Antibody Fv mutations at an interface with NAD-dependent DNA ligase

The target was NAD-dependent DNA ligase, possibly a single domain of it, with this sequence: MDIKELINRRRRQIVLHSYLYYQLNTNIISDHTYDAWCKELAELQQKHPEESGAVEYLCKEFKDFDGSTGFHLGDADHSSHDKAMRLLRYHEKRRGS

The starting Fv had these heavy (HC) and light (LC) chains, each numbered sequentially: VH: QVQLVQSGAEVKKPGSSVKVSCKASGYTVTDYQNHWVRQAPGQGLEWIGYIWLVKSSTEYNQKFKDKATITADESTNTAYMELSSLRSEDTAVYYCARLAPLSNYWGQGTLVTVSS VL: DIQMTQSPSTLSASVGDRVTITCSASSSVRRFHWYQQKPGKAPKLLIYTISNLASGVPARFSGSGSGTEFTLTISSLQPDDFATYYCHQSDSNPYTFGQGTKVEVK

Predicted structure:
Amino acid sequence: MDIKELINRRRRQIVLHSYLYYQLNTNIISDHTYDAWCKELAELQQKHPEESGAVEYLCKEFKDFDGSTGFHLGDADHSSHDKAMRLLRYHEKRRGS
Amino acid sequence: QVQLVQSGAEVKKPGSSVKVSCKASGYTVTDYQNHWVRQAPGQGLEWIGYIWLVKSSTEYNQKFKDKATITADESTNTAYMELSSLRSEDTAVYYCARLAPLSNYWGQGTLVTVSS
Amino acid sequence: DIQMTQSPSTLSASVGDRVTITCSASSSVRRFHWYQQKPGKAPKLLIYTISNLASGVPARFSGSGSGTEFTLTISSLQPDDFATYYCHQSDSNPYTFGQGTKVEVK
């Protein structure tokens, strides 16, 4: 697996779930799972500093990311709204059927 | 633009009920949490509950569980709150609101006065 | 229930003053917000998620804190800032507000 692509995907995943939690006051994963994902990404970035530095998505927000400051990520990408709503509707459809 | 327009002031007798409406424009009422908050004269803000039809969820402050019933009508894009068994301490301004941080909007408030 | 306790309840200040309002939560909160309310008006979101300014809010407003202790600061009070301020948490039902802090003309 390309480590740069993995980091990019994990940044986007965490930002999307942060948006659900902080902007929409909901979740589809537990707080424990979210916190674990933040710590895992911080470790991945620390192990692969060159690849991490090459990921353009929210590079400033993730530069010194240690997994403990995740609550600001809910405001990091306001374009997340449509994606968050699509994910929420998909989740509710599967839960309801 | 997003706007929440509430029904007008009500004067009610103890023991009766009232239904306050909150018409949304600029968005579909089913897609977002529709909250209700009250403020008694000279007092602070008190959260009552919300409805969110896309999740088929309604949440209530336990204090209001037997007092308030929150509903929404998709066809008219309107949220409602009904208060039952009114008492004088239910006298307050009642607000509907969309409380998301990036899309925080409040209705103008509805004064409900309960007096004999 | 998470109790939200503001200090002070009333604050007299002059234009130009630095104003500080504190809010203490009875347990840790992540989704913490500040609202401003003027008489006869609905509350207005001022700061969301501890430290982020809501749209159109002047830079003289700032928020800080974590866990159970939070602060709203107005660096140089303006005439438009005389109002009542409420802290609010949306982590745990019931989504409680603080009792309010009235900032009034000295």
């Amino acid at each position: 697996m390309d480590i740069k692509e993995l980091i990019n995907r994990r940044r986007r995943q965490i930002v999307l779930h942060s948006y659900l939690y902080y902007q929409l006051n909901t979740n589809i994963i537990s707080d424990h799972t979210y916190d674990a994902w933040c710590k895992e990404l911080a470790e991945l970035q620390q192990k692969h500093p060159e690849e991490s530095g090459a990921v353009e998505y929210l590079c400033k927000e993730f530069k010194d990311f240690d997994g403990s400051t995740g609550f600001h990520l809910g405001d990091a990408d306001h374009s997340s709204h449509d994606k968050a709503m699509r994910l929420l509707r998909y989740h509710e459809k599967r839960r309801g059927s | 633009q997003v706007q929440l327009v509430q029904s007008g002031a009500e004067v009610k007798k103890p023991g009766s009920s009232v239904k306050v409406s909150c018409k949304a424009s600029g968005y579909t009422v089913t897609d977002y949490q529709n909250h209700w908050v009250r403020q008694a004269p000279g007092q602070g803000l008190e959260w009552i509950g919300y409805i969110w039809l896309v999740k088929s969820s309604t949440e209530y402050n336990q204090k209001f569980k037997d007092k308030a019933t929150i509903t929404a009508d998709e066809s008219t894009n309107t949220a409602y709150m009904e208060l039952s068994s009114l008492r004088s301490e239910d006298t307050a301004v009642y607000y509907c609101a969309r409380l998301a941080p990036l899309s925080n909007y409040w209705g103008q408030g509805t004064l409900v006065t309960v007096s004999s | 229930d998470i109790q939200m306790t503001q200090s002070p309840s009333t604050l007299s200040a002059s234009v130009g003053d630095r104003v500080t309002i504190t809010c203490s939560a009875s347990s840790s909160v992540r989704r913490f917000h500040w609202y401003q309310q003027k008489p006869g008006k609905a509350p207005k979101l001022l700061i969301y998620t501890i430290s982020n300014l809501a749209s159109g809010v002047p830079a003289r407003f700032s928020g800080s804190g974590s866990g159970t202790e939070f602060t709203l600061t107005i660096s140089s009070l303006q005439p438009d800032d005389f109002a009542t301020y409420y802290c609010h948490q949306s982590d745990s039902n019931p989504y409680t507000f603080g009792q309010g802090t009235k900032v009034e003309v000295k």

Every structure and binding effect described here was predicted by computation, not measured.

The first variant was HC Lys55→Arg, in CDR-H2. The lysine hydrogen-bonded to target Thr26, lay against Leu88 and Glu92, and formed a salt bridge with Glu92. Predicted binding was improved, and the variant became the baseline. Arginine kept those contacts and added a hydrogen bond to the backbone of target Asn27. Its guanidinium group probably bridged the target's loop and helix more fully, outweighing the nearby positive charge of target Arg95 and the loss of a salt bridge between LC Arg30 and target Asp35.

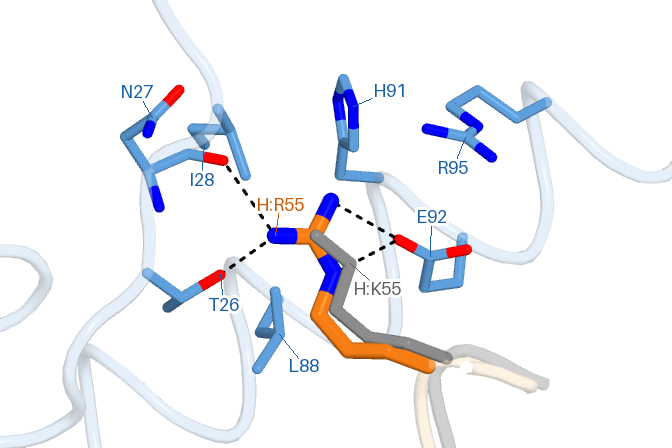
HC Lys55→Arg, with the old side chain in gray, the new one in orange, and target residues including Thr26, Asn27, Glu92 and Arg95 in blue. In every panel, a dashed line is a polar contact in that particular model; some don't hold up in repeat predictions, and the text doesn't count them.

HC Tyr32→Thr replaced a CDR-H1 ring that rested on target His81 and hydrogen-bonded to it. The mutation was predicted to be severely damaging and was dropped. Threonine made no stable contact with the target. Although it also has a hydroxyl, it was presumably too short to reach the histidine.

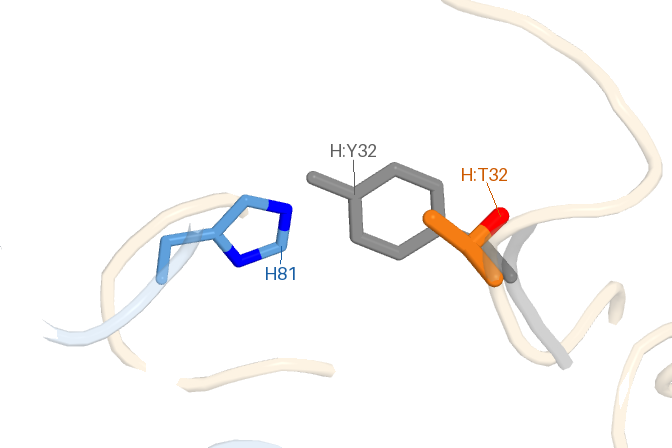
HC Tyr32→Thr with target His81.

The neighboring mutation, HC Asp31→Trp, removed an aspartate that touched target Met85 and formed a salt bridge with Arg89. Predicted binding was greatly reduced, so the aspartate stayed. The complex could not be modelled with confidence, which left the tryptophan's contacts unknown. A bulky indole may have been hard to fit where a small acid had paired with the arginine.

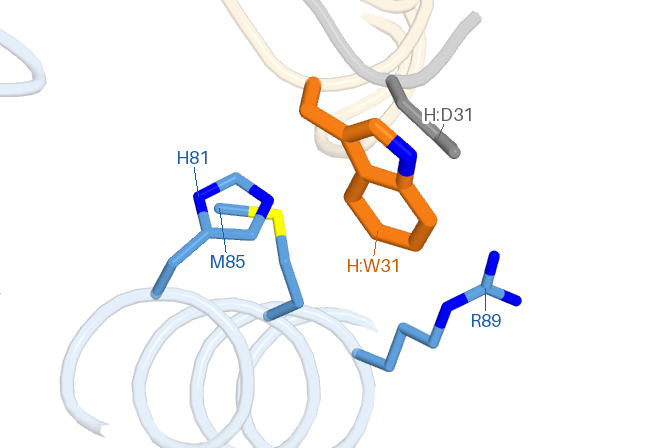
HC Asp31→Trp with target His81, Met85 and Arg89.

LC Tyr48→Pro changed a framework residue just before CDR-L2, where the tyrosine lay against target Asp75 and hydrogen-bonded to it. This was computed to be favorable and was carried into the baseline. Proline contacted target Phe71 instead, and the interface rearranged. HC Asp31 gained packing and a hydrogen bond with target His81, and HC Tyr32 reached target Leu24. Meanwhile, HC Pro101 left target Gln23, HC Leu102 left target His78, and LC Arg31 lost its hydrogen bond to the backbone of target Tyr21. Removing the large ring may have let the Fv settle differently, so the benefit need not have come from proline's own contact.

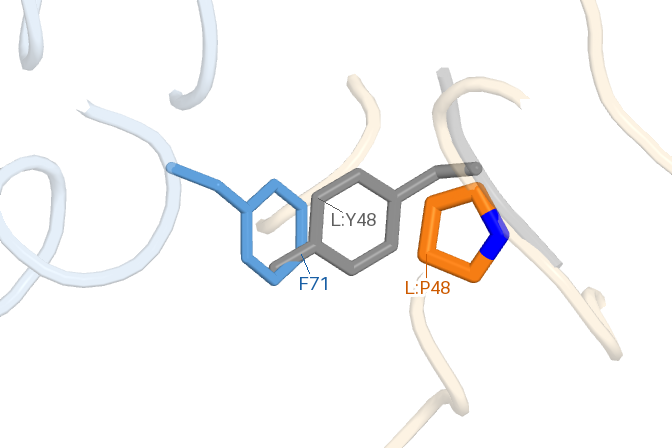
LC Tyr48→Pro with target Phe71, the old binder overlaid on the new pose.

In CDR-H3, HC Leu102→Phe altered a residue that now sat among target Tyr22, Gln23, Phe71, Gly74 and Asp75, with a backbone-to-backbone hydrogen bond to Tyr22. The mutation was predicted to be deleterious, and leucine was retained. Phenylalanine kept the same partners, so its own contacts did not explain the result. Changes elsewhere may have contributed. LC Arg31 lost a salt bridge to target Asp31 and HC Ser103 left target Gln23, although LC Arg31 and LC Ser90 gained contacts with target Asn25.

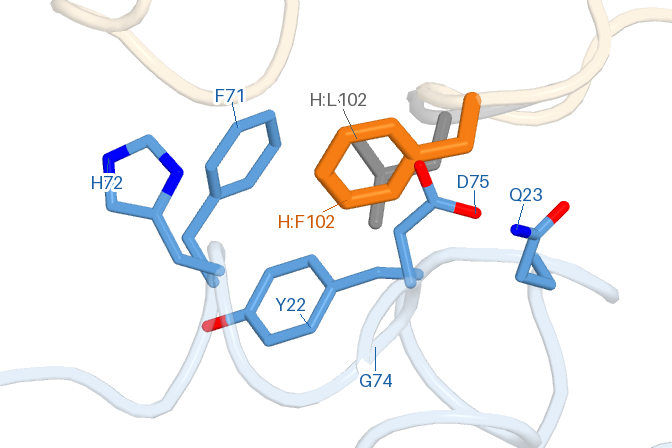
HC Leu102→Phe with target Tyr22, Gln23, Phe71, Gly74 and Asp75.

HC Ser103→His enlarged the next CDR-H3 residue, which lay against target Gln23. Predicted binding was reduced, and the baseline stood. Histidine kept that contact and added a hydrogen bond to the glutamine, but HC Ala100 came away from target Leu24 and Asn25. The larger side chain may have displaced the loop at a cost that the new bond did not repay.

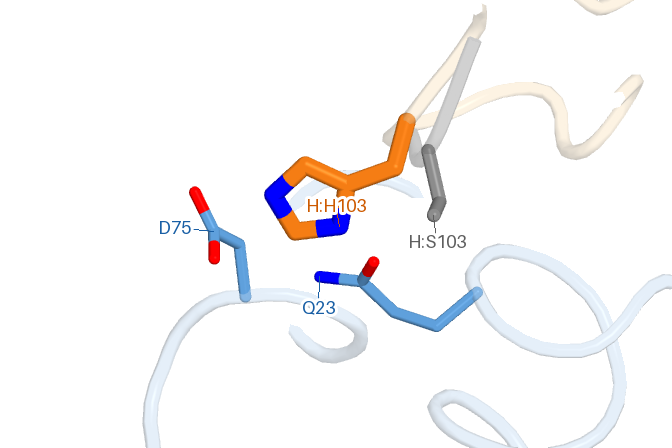
HC Ser103→His with target Gln23 and Asp75.

HC Thr30→Gln lengthened a CDR-H1 residue that only grazed target Arg89. The mutation was predicted to be neutral and was not adopted. Glutamine found no lasting partner on the target, which suggested a peripheral position with little to lose.

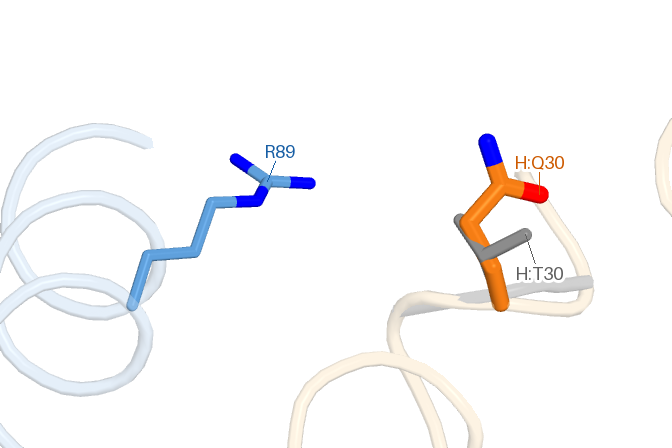
HC Thr30→Gln with target Arg89.

In CDR-L3, LC Ser90→Arg replaced a serine in marginal contact with target Asn25. Predicted binding was essentially unchanged, so serine remained. Arginine lay along target Asn25 and hydrogen-bonded to its backbone, while LC Arg30 lost contact with target Tyr21 and LC Arg31 lost a hydrogen bond to target Asn27. The gain in one light-chain loop appeared to be offset in another.

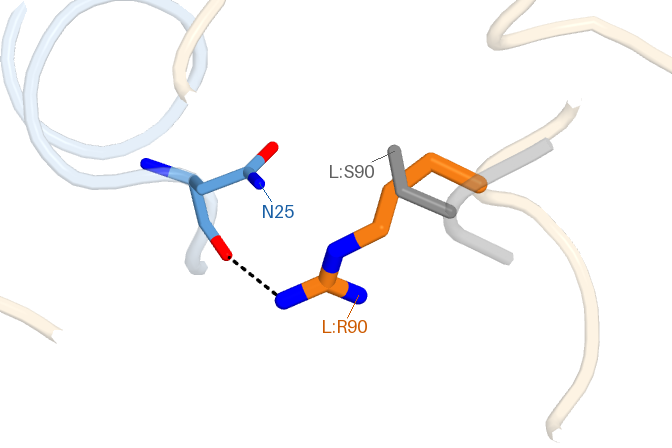
LC Ser90→Arg with target Asn25.

LC Asn52→Asp put a negative charge on a CDR-L2 residue that rested against target Phe71. It was predicted to be tolerated, without a gain, and was set aside. Aspartate made the same contact, probably because it is almost the same shape as asparagine, and its charge found no salt-bridge partner.

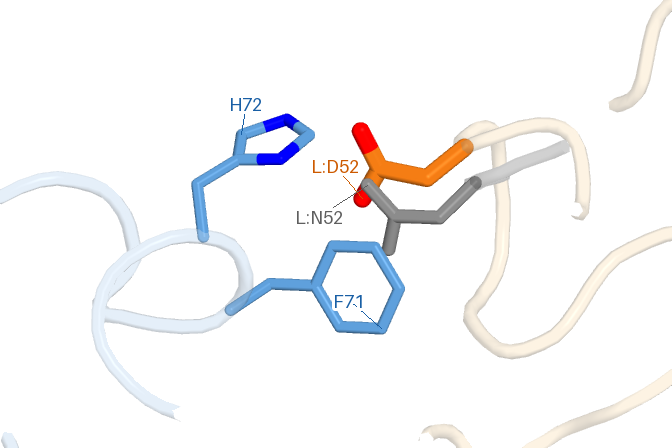
LC Asn52→Asp with target Phe71 and His72.

HC Asp31→Leu was made on a baseline in which the aspartate touched target His81 and Met85, hydrogen-bonded to His81 and paired with Arg89. The variant was computed to be unfavorable and was discarded. Leucine only brushed target His81 and Met85. Elsewhere, HC Gln33 gained a hydrogen bond to target Asn25 and HC Ala100 left target Leu24. The likely cost was the loss of polar interactions with the histidine and arginine, which a hydrocarbon side chain cannot supply.

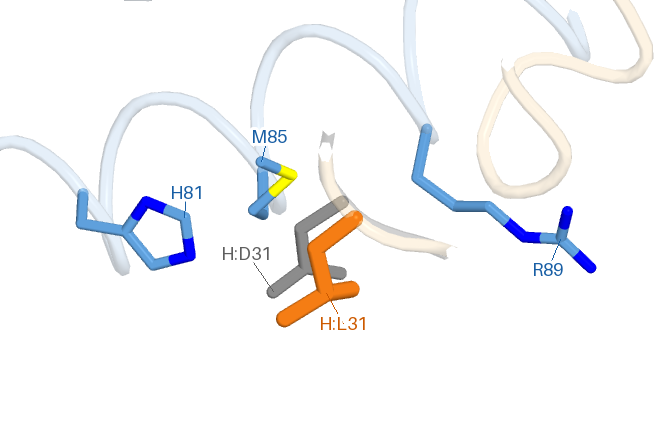
HC Asp31→Leu with target His81, Met85 and Arg89.

LC Thr49→Val exchanged a hydroxyl for a methyl group in CDR-L2, where the threonine packed against target Tyr22 and Phe71. Predicted binding stayed about the same, and the baseline kept threonine. Valine contacted both rings too, suggesting that the shared branched shape mattered more than polarity.

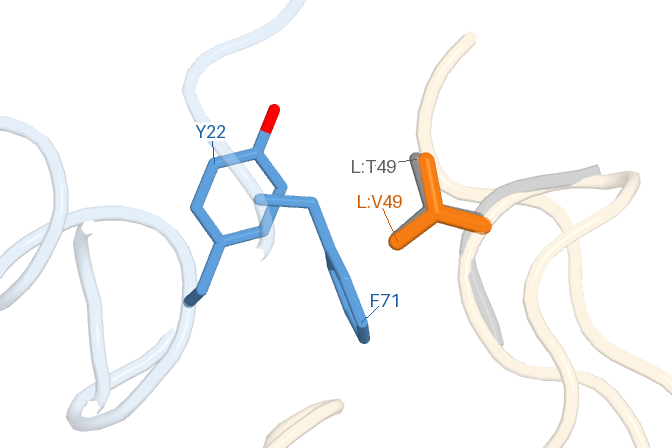
LC Thr49→Val with target Tyr22 and Phe71.

HC Trp52→Phe shrank a CDR-H2 ring that spanned target Leu24, Thr26 and Leu88. The mutation was predicted to be advantageous, and this variant became the baseline. Phenylalanine touched only target Thr26, but HC Gln33 now packed against and hydrogen-bonded to target Asn25, and HC Val54 traded target Met85 for Leu88. Contacts were also lost between HC Ala100 and target Leu24, and between LC Arg30 and target Tyr21. The smaller ring may have allowed its neighbors to fit the target more closely.

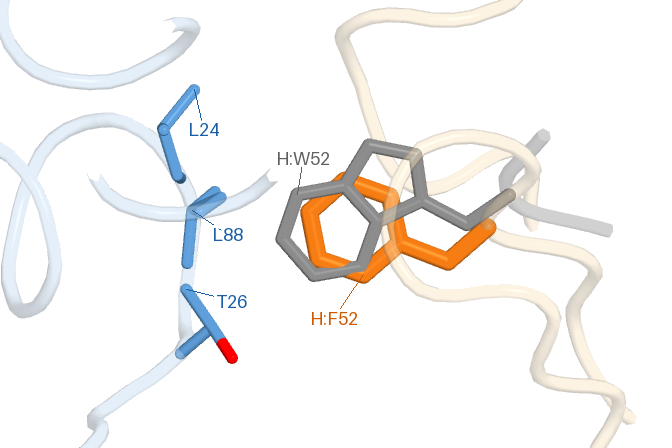
HC Trp52→Phe with target Leu24, Thr26 and Leu88.

HC Leu102→Tyr returned to the leucine that lay among target Tyr22, Gln23, Phe71, Gly74 and Asp75 and shared a backbone hydrogen bond with Tyr22. Its predicted effect was neutral, so leucine stayed. Tyrosine kept the backbone bond and the packing, except with target Gly74, and added a hydrogen bond to Asp75. HC Pro101 replaced HC Ala100 against target Asn25, HC Ser103 left target Gln23, and HC Val54 regained target Met85. The new bond may have compensated for a ring that otherwise fitted less well than leucine, though phenylalanine had been tested on an earlier baseline.

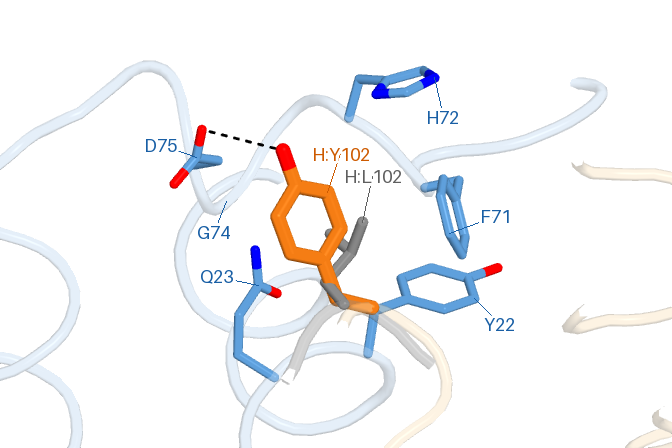
HC Leu102→Tyr with target Tyr22, Gln23, Phe71, Gly74 and Asp75.

With HC Asp31→His, an imidazole replaced the acid that contacted target Met85, hydrogen-bonded to His81 and formed a salt bridge with Arg89. Predicted binding was about level with the baseline, and the mutation was not kept. Histidine hydrogen-bonded to both target His81 and Arg89 and preserved the packing on His81 and Met85, although HC Val54 left target Arg89. Taken with the tryptophan and leucine variants, this suggested that the site needed a polar group of modest size, but not necessarily a negative charge.

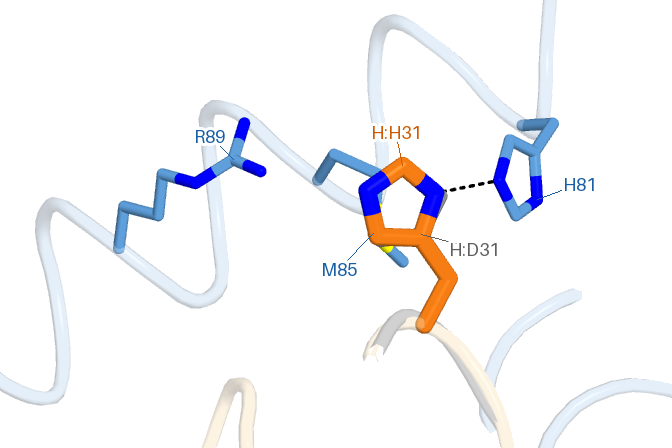
HC Asp31→His with target His81, Met85 and Arg89.

HC Leu99→Trp placed a large ring in CDR-H3, where leucine scarcely reached target Asn25. The variant was predicted to be tolerated but no better, and it was left out. Tryptophan packed against target Asn25, while HC Ala100 lost that contact and LC Arg31 lost its hydrogen bond to target Asn27. HC Arg55 gained packing on target Thr26, and HC Ser103 exchanged packing on target Gln23 for a hydrogen bond. The added bulk seemed mainly to redistribute contacts.

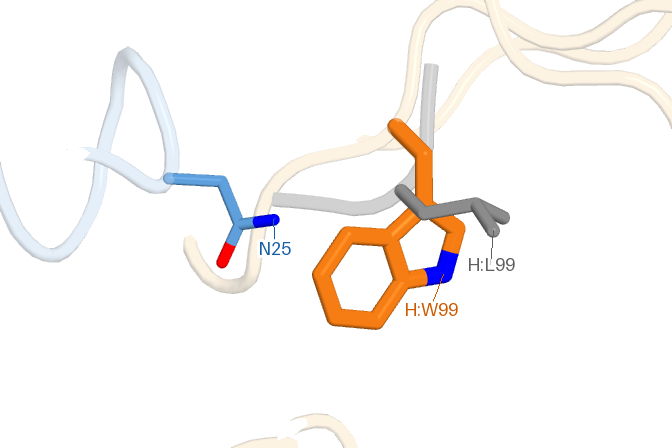
HC Leu99→Trp with target Asn25.

HC Tyr32→Glu substituted an acid for the ring that lay against target Leu24 and His81 and hydrogen-bonded to His81. The mutation was computed to be strongly unfavorable, and tyrosine was retained. Glutamate made only glancing contact with target Gln23, Leu24 and His81. HC Ser103 also left target Gln23, and LC Arg31 lost its bond to target Asn27. As with threonine, a polar group alone apparently could not replace the ring's reach and packing surface.

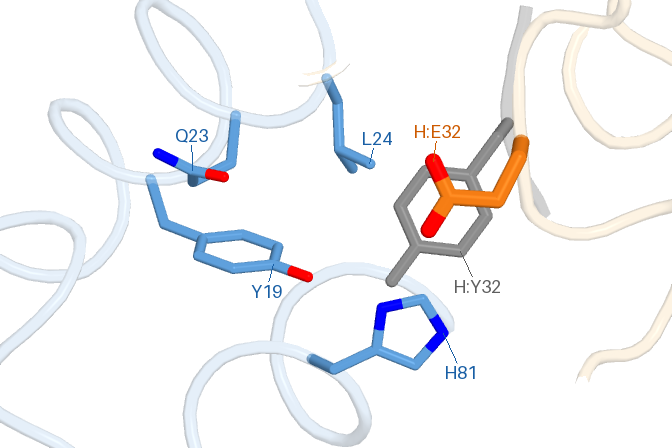
HC Tyr32→Glu with target Tyr19, Gln23, Leu24 and His81.

LC Asn52→Gly removed the side chain that rested on target Phe71. Predicted binding was effectively unchanged, and the baseline was kept. Glycine had no persistent target contact, while HC Val54 regained target Met85. Together with the aspartate variant, this implied that the asparagine contributed little.

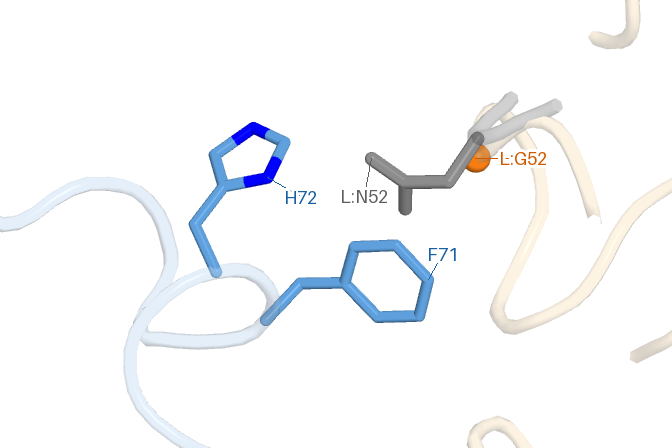
LC Asn52→Gly with target Phe71 and His72.

The best design overall was HC Lys55→Arg/HC Trp52→Phe/LC Tyr48→Pro. Its interface was modelled with confidence, and its predicted binding was greatly improved over the starting Fv.

Its sequences were: VH: QVQLVQSGAEVKKPGSSVKVSCKASGYTVTDYQNHWVRQAPGQGLEWIGYIFLVRSSTEYNQKFKDKATITADESTNTAYMELSSLRSEDTAVYYCARLAPLSNYWGQGTLVTVSS VL: DIQMTQSPSTLSASVGDRVTITCSASSSVRRFHWYQQKPGKAPKLLIPTISNLASGVPARFSGSGSGTEFTLTISSLQPDDFATYYCHQSDSNPYTFGQGTKVEVK

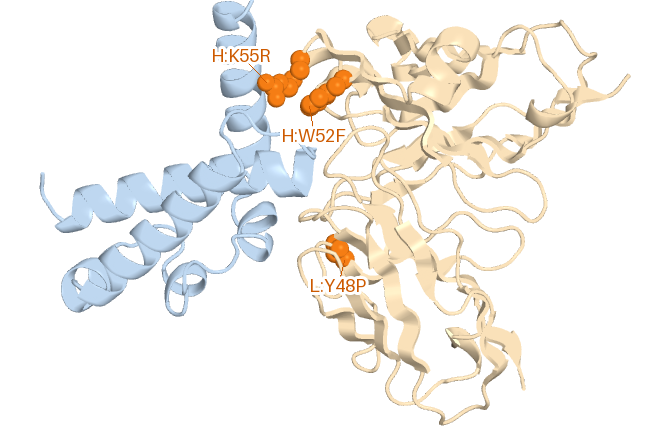
The final complex, with the target in pale blue, the binder in pale orange, and side chains that differ from the start as orange spheres.

The predictions favored a firm hold by CDR-H1 on the target helix bearing His81, Met85 and Arg89. HC position 32 needed tyrosine's ring and hydrogen bond at target His81, and HC position 31 needed a compact polar partner for target His81 and Arg89, either aspartate or histidine. In CDR-H2, arginine was preferred at HC position 55, linking target Thr26 and Asn27 to Glu92, and phenylalanine was preferred to tryptophan at HC position 52. Beside target Tyr22, Gln23, Phe71 and Asp75, the models favored leucine or tyrosine at HC position 102, serine over histidine at HC position 103, and proline over tyrosine at LC position 48. HC Gln33 at target Asn25, and LC Arg30 and Arg31 at target Asp31 and Asp35, supplied further polar contacts but were never mutated.

The predictions argued against threonine or glutamate at HC position 32, leucine or tryptophan at HC position 31, and phenylalanine at HC position 102. The mutations tried at HC positions 30 and 99 and LC positions 49, 52 and 90 made little difference. Larger side chains that added a local contact often cost one elsewhere, so the models favored residues that left room for their neighbors to reach the target.